Biochemist: The target is a YlbF family regulator from a Bacillota bacterium, and the binder is a 65-residue minibinder.

Target sequence: MNEKTLKSLNEFLIALNNDERIIELKKKEENLSSKEVEELSRKMNLASSLYEEDLSRYGFSSPLSIENRKKLHKAKLELDSNENVKEYMQSYLKVKELYSKIDEIIFSSFRNKDKYKC

Starting binder: SREDLEALLLLAKIVGKAWERHNKRYFQLSGGGASARKARQYEKFHKERIKKFEKLIEKLEKKEQ

Co-folded model of the target and the binder:
Amino acid sequence: MNEKTLKSLNEFLIALNNDERIIELKKKEENLSSKEVEELSRKMNLASSLYEEDLSRYGFSSPLSIENRKKLHKAKLELDSNENVKEYMQSYLKVKELYSKIDEIIFSSFRNKDKYKC
Amino acid sequence: SREDLEALLLLAKIVGKAWERHNKRYFQLSGGGASARKARQYEKFHKERIKKFEKLIEKLEKKEQ
């Protein structure tokens, strides 16, 4: 790989790491480290594990599986209502969109070369 | 050029790994829902896409020789 191409790649990676959306996501991730968010996350993950276990043992329609699904839903709503979690989710979606656009640009370049081979 | 395609493939690999790192925190908050399953499928599709383009580059190298 020639020096000019490597330089351009490195400049793009530096610009990507300095992108405002990436910086914001890292900042919002730090805000998730509160005791409140950790407890909400633990409660939701425990409920998820219990539901998956009961679903496997007793089936979707059992009274225990139905009750545990309700508990999971409630725990998820409590977690999603946390302001720091909301801000994180908004920031995550922006970064997901950014990476999707970068991936489509890269894939488009390979698609054009693939057409010539067909 | 083939060198430019090789650089784009390397970039796709770096972006894919960064995406996977960001997804770790997202999975902790998702509780195994449909959104988490779609995100894991998307990671899988990206890996398959990368393998396809590695083969394309290999074909281009052989044709030029």

How does the binder sit?

Structural biologist: All structures and outcomes here are computed predictions of the interface, not measurements. The binder has two helices joined by a loop. Helix 1 runs from the target's N-terminus past target I106 and Y99 to a pocket around target L32, L79 and Y88. Helix 2 covers target F107 and F110.

Biochemist: What happens with L5M+A12E+R49W in the binder?

Structural biologist: Computed binding goes down. M5 loses leucine's contact with target K113, and E12 puts negative charge near target D103, probably a repulsion. W49 reaches target F110 as well as F107, but the starting design remains the parent.

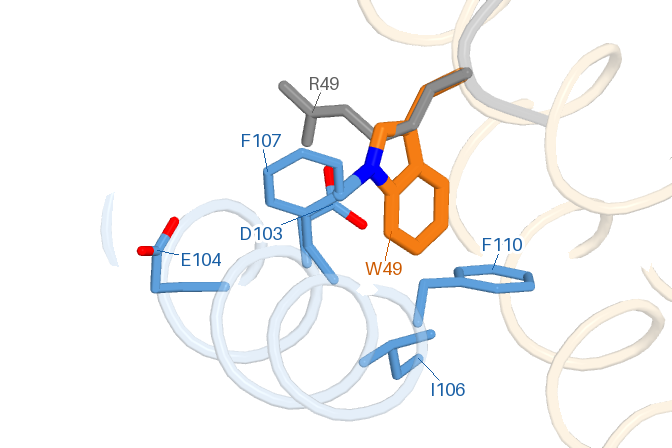
R49W near target F107 and F110, with the old side chain gray, the new one orange and target residues blue. Throughout, dashed lines are the polar contacts of just the one model drawn; the discussion ignores those that don't recur across predictions.

Biochemist: And L5A+A7L+K52E?

Structural biologist: Predicted binding falls. The shorter A5 loses target K113, while L7 moves from target M1 to T5 and L9. Binder D4 also loses its hydrogen bond to target T5, so the helix's start may sit less well.

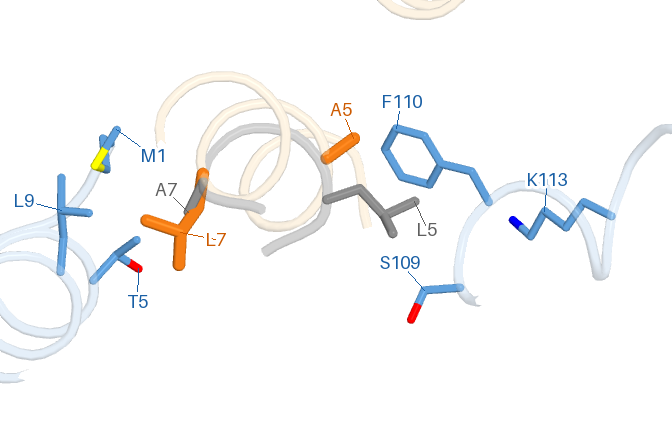
A7L and L5A with target M1, T5, L9, F110 and K113.

Biochemist: What about L11I+H46Q+R49Y?

Structural biologist: Computed binding goes down. I11 keeps target L9, F12 and I106, Q46 still hydrogen-bonds to target D103, and Y49 still meets target F107. The contacts don't explain the drop.

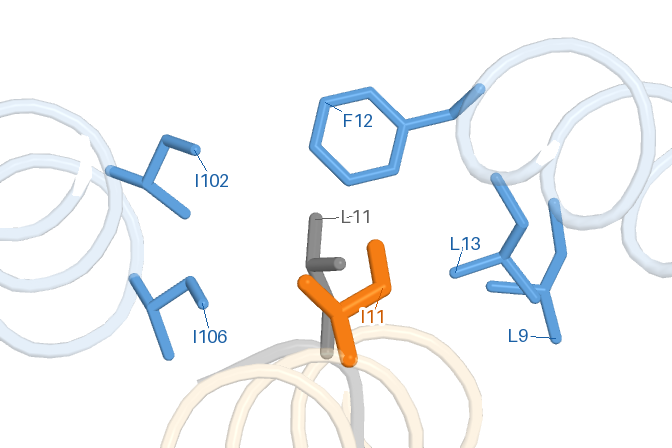
L11I among target L9, F12 and I106.

Biochemist: How does L5Q+Y26V+G32S fare?

Structural biologist: It lowers computed binding. V26 keeps target Y92 but loses M89 and the backbone hydrogen bond to Y88, and neighboring binder L29 slips off target L79 and M89. That patch may be underfilled, though Q5 also loses target K113. S32 makes no lasting contact.

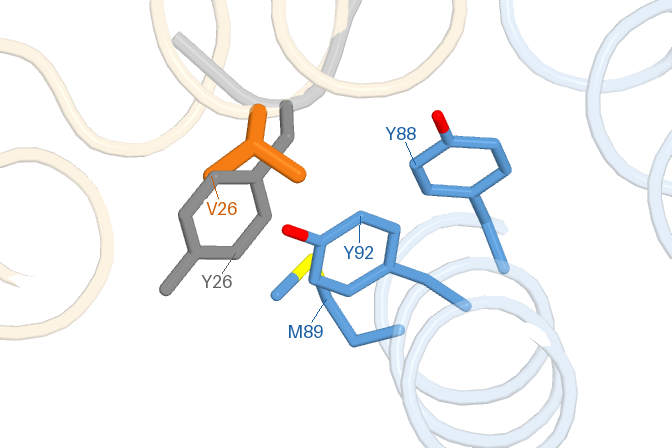
Y26V beside target Y88, M89 and Y92.

Biochemist: Next, A12V+I57L?

Structural biologist: Down goes computed binding. V12 meets target I106 just as alanine does, while L57, on helix 2, leaves target F110. Even these conservative changes may disturb the fit.

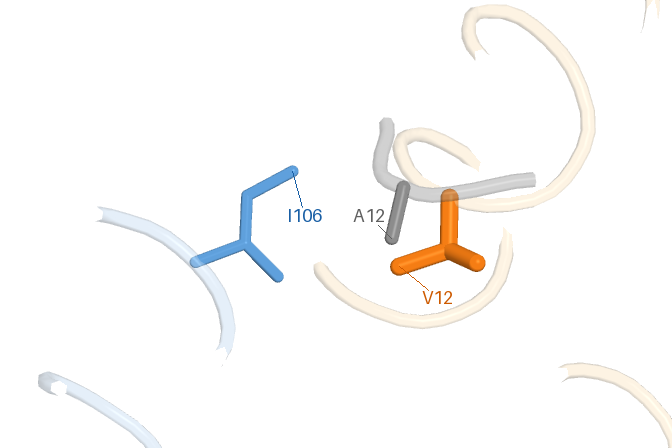
A12V next to target I106.

Biochemist: What does I57E+K63R do?

Structural biologist: Computed binding is about level, and the parent stays. E57 gives up target F110, and R63 lies near the similarly charged target K113. Binder H22, R25 and R49 gain contacts that may compensate.

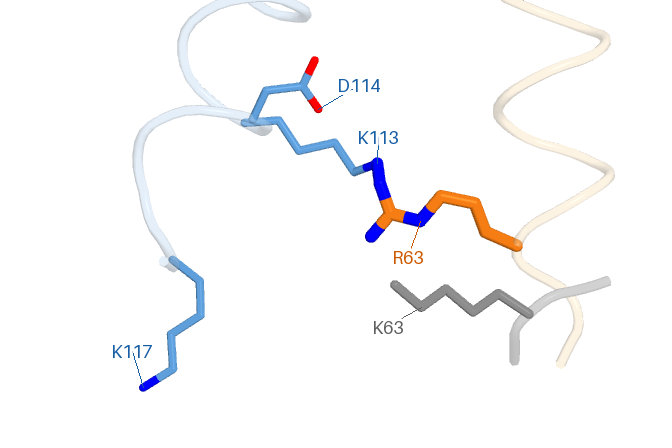
K63R near target K113, D114 and K117.

Biochemist: And E6Y+W19Y+K63Y?

Structural biologist: Predicted binding declines. Y19 retains tryptophan's partners, target K96 and Y99, while the other new tyrosines hardly engage. Binder L8 loses target I106, but the cause is unclear.

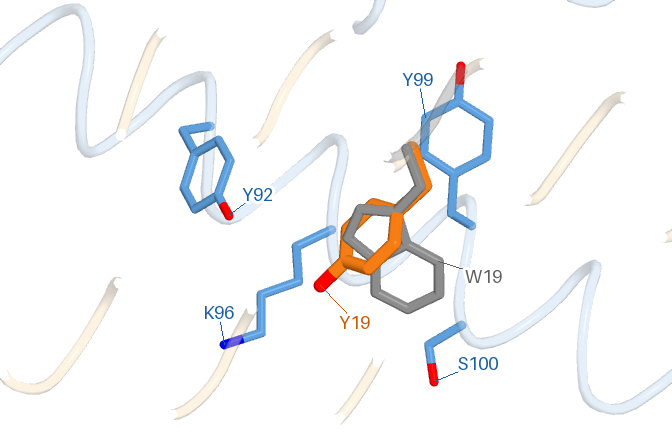
W19Y beside target K96 and Y99.

Biochemist: What comes of A7Y+L11V+G31D?

Structural biologist: Computed binding goes down sharply. Bulky Y7 moves from target M1 to S8 and L9, the smaller V11 loses target L9, and D31 lacks glycine's backbone hydrogen bond to target S48. Neighboring contacts rearrange too, suggesting that helix 1 shifts.

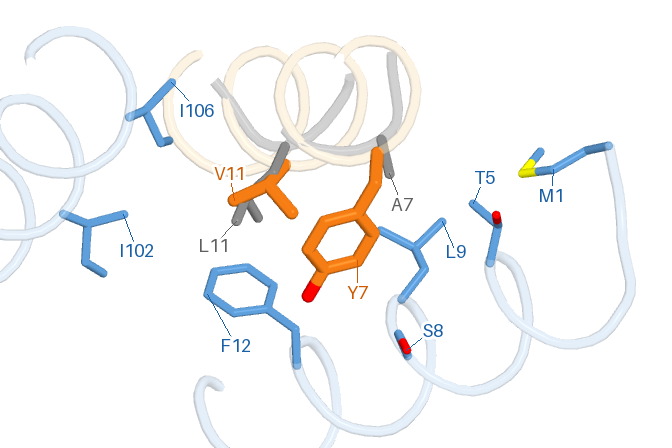
L11V and A7Y with target M1, S8, L9, F12 and I106.

Biochemist: How about L9M+R25S+F53Y?

Structural biologist: Computed binding plunges, and the binder cannot be placed reliably. In the parent, L9 and F53 touch target F110, and R25 lies against target L32 and Y88. Any of these could matter.

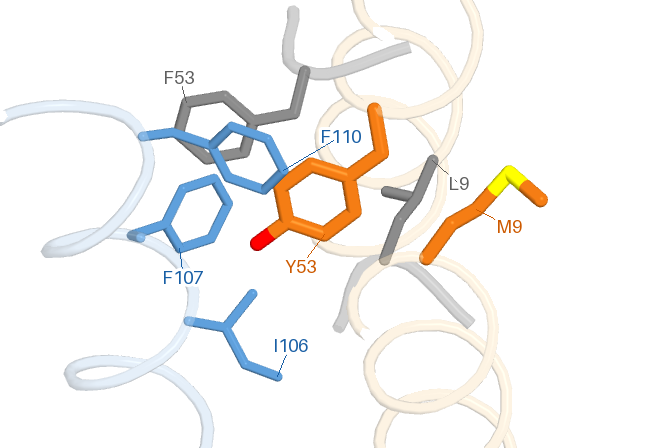
F53Y and L9M near target I106, F107 and F110.

Biochemist: Then L5E+R25Y+K52A?

Structural biologist: Again predicted binding falls steeply, with no trustworthy placement. E5 puts a charge where leucine meets target F110. This round and the previous one both replace R25, hinting that it matters without isolating it.

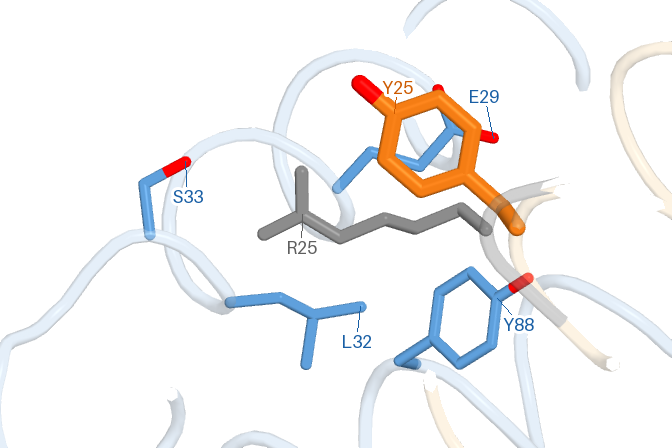
R25Y near target E29, L32 and Y88.

Biochemist: What about E3R+L8A+Y26W?

Structural biologist: Computed binding goes far down. R3 loses glutamate's hydrogen bonds to target N2, and A8 trades target I106 for F110. W26 still covers target M89 and Y92 but lacks the backbone hydrogen bond to Y88. Both ends of helix 1 seem to suffer.

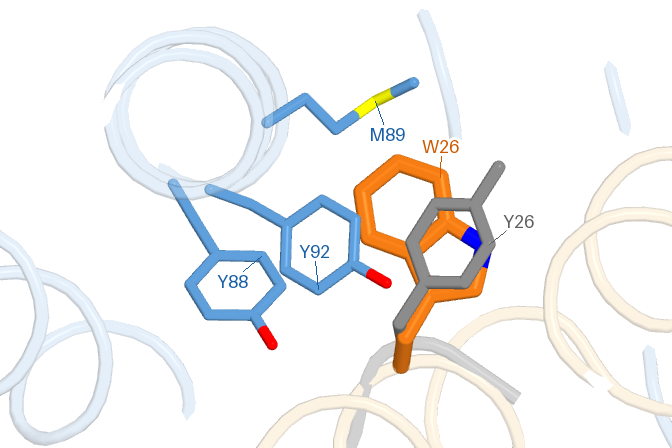
Y26W against target Y88, M89 and Y92.

Biochemist: And L29A+K52R?

Structural biologist: There is a large fall in computed binding. Leucine fills the pocket of target L32, L79, Y88 and M89, whereas alanine reaches only Y88. Position 52 hardly touches the target either way, so the emptied pocket is the likelier cause.

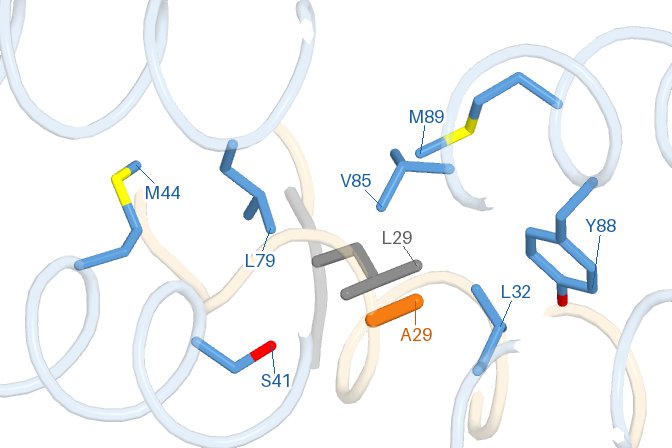
L29A among target L32, L79, Y88 and M89.

Biochemist: How does Y26F+L29F+R49F turn out?

Structural biologist: Computed binding goes down. F26 and F49 keep their predecessors' contacts. F29 reaches target V37 and S41 but loses M89 and the backbone hydrogen bond to K76, so a ring may suit this pocket less well than leucine.

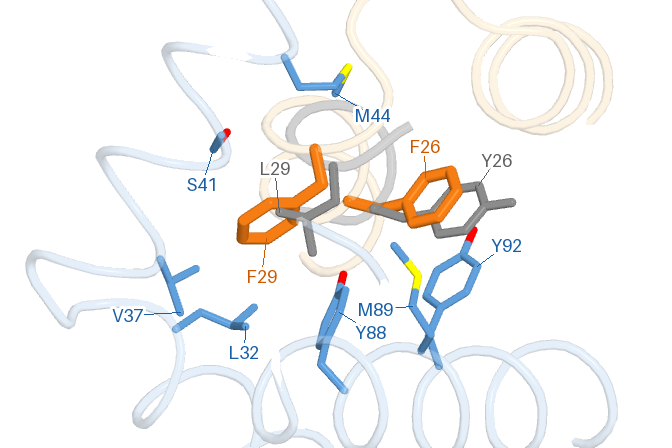
L29F and Y26F with target L32, V37, Y88, M89 and Y92.

Biochemist: What does L11I+S30A+G33D give?

Structural biologist: Computed binding goes up, and this becomes the parent. A30 settles against target M44. In the loop, where glycine makes no lasting contact, D33 meets M44 and forms a salt bridge with target K76. I11 keeps leucine's partners and also appears in a losing round, so the gain more likely comes from the other two.

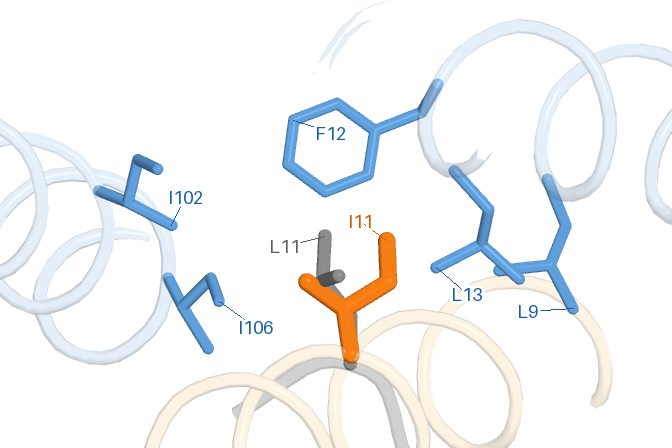
L11I surrounded by target L9, F12 and I106.

Biochemist: From that parent, I11W+H46Y?

Structural biologist: Predicted binding drops heavily. W11 loses target L9 and reaches L13, L16, I102 and F107, while Y46 keeps the hydrogen bond to target D103. Binder E3 and D4 lose hydrogen bonds, so the large ring may pry the helix's start away. More contact need not mean a better fit.

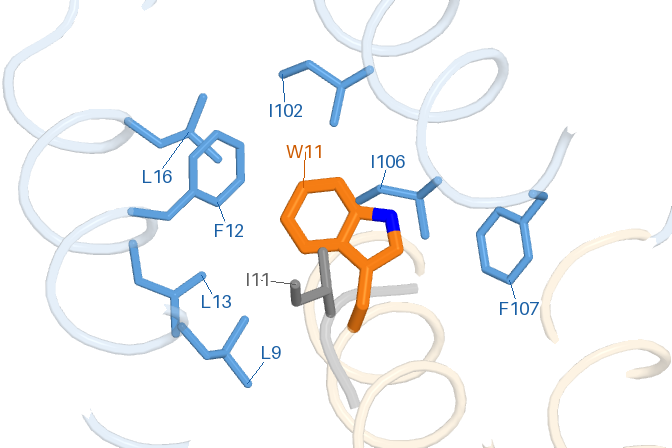
I11W among target F12, L13, L16, I102, I106 and F107.

Biochemist: And L29N+F53L+K59R?

Structural biologist: Computed binding goes down a long way. Polar N29 hydrogen-bonds to target Y88 but loses L79 and V85. L53 keeps target F110 while losing I106 and F107, and R59 stays clear of the target. Thinner hydrophobic packing at both sites is a plausible cause.

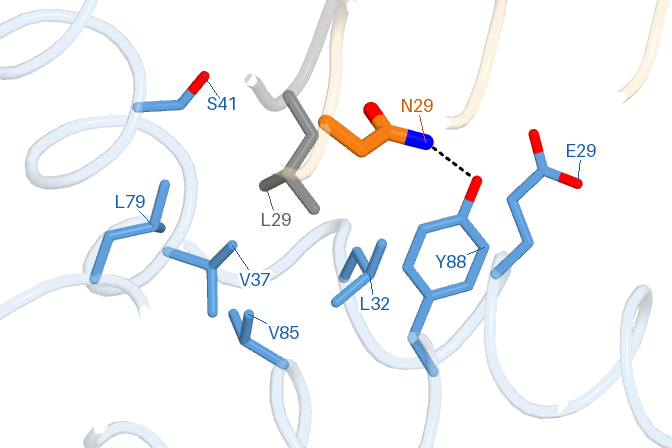
L29N with target L32, L79, V85 and Y88.

Biochemist: What happens with D4N+H22Q+G32P?

Structural biologist: Computed binding goes up, giving a new parent. N4 preserves the hydrogen bond to target T5. Q22 keeps target L25 but gives up Y99 and a hydrogen bond to E29. P32 exchanges glycine's backbone hydrogen bonds for packing against target S48 and L72, and may stiffen the loop. Binder R25 also gains a hydrogen bond to the backbone of target L32. No single substitution can claim the credit.

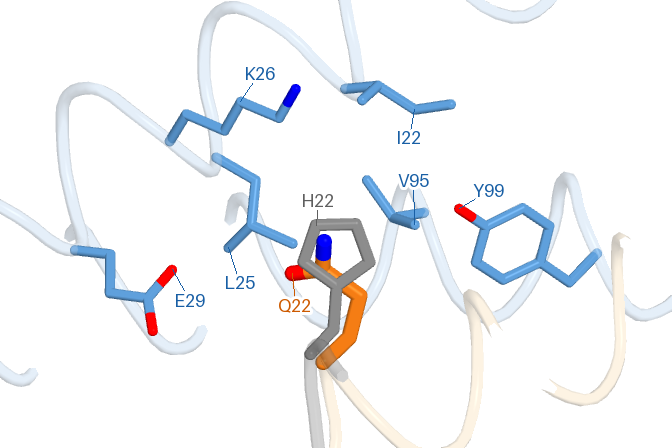
H22Q near target L25, E29 and Y99.

Biochemist: And W19R+Q28E?

Structural biologist: Predicted binding rises, and both are carried forward. R19 loses target K96 and S100 but stays against Y99 and forms a salt bridge with D103, which binder H46 stops hydrogen-bonding. E28 keeps the backbone hydrogen bonds to target S41 and N45. The new charge pair is the likelier explanation, though it is not isolated.

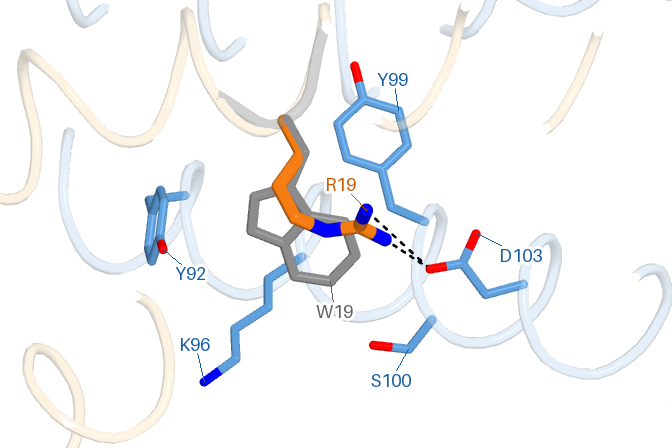
W19R with target K96, Y99, S100 and D103.

Biochemist: Which design is best overall?

Structural biologist: That one, carrying D4N+L11I+W19R+H22Q+Q28E+S30A+G32P+G33D. Its computed binding is far above the start's, and its interface is confidently predicted.

Final binder: SRENLEALLLIAKIVGKARERQNKRYFELAGPDASARKARQYEKFHKERIKKFEKLIEKLEKKEQ

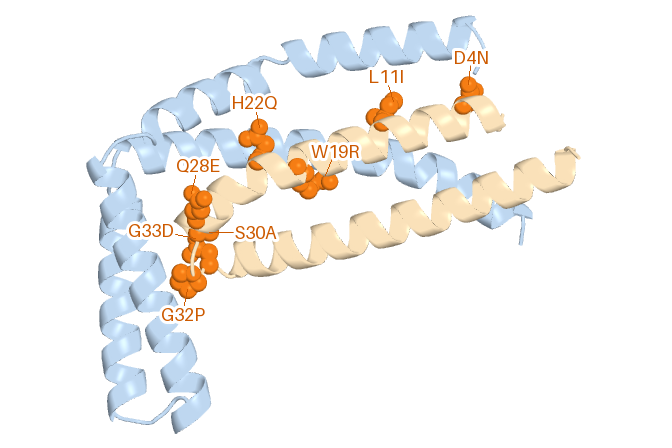
The final complex, with the target pale blue, the binder pale orange and side chains that differ from the start as orange spheres.

Biochemist: So what does this target want from a binder?

Structural biologist: The predictions favor well-fitted hydrophobic side chains: leucine at binder 29 in the pocket by target L79 and Y88, tyrosine at 26 against target M89 and Y92, leucine or isoleucine at 11 by target F12, and binder L5, L8 and F53 over target I106, F107 and F110.

Around these they favor complementary charges, with binder R19 facing target D103 and binder D33 facing target K76, along with proline at binder 32. Binder R25 and the hydrogen bonds from positions 3 and 4 look worth keeping.

They disfavor small or polar residues at binder 29, bulky rings at 7 or 11, and an acid at 12 beside target D103. Since every round combines substitutions, each of these preferences is an inference.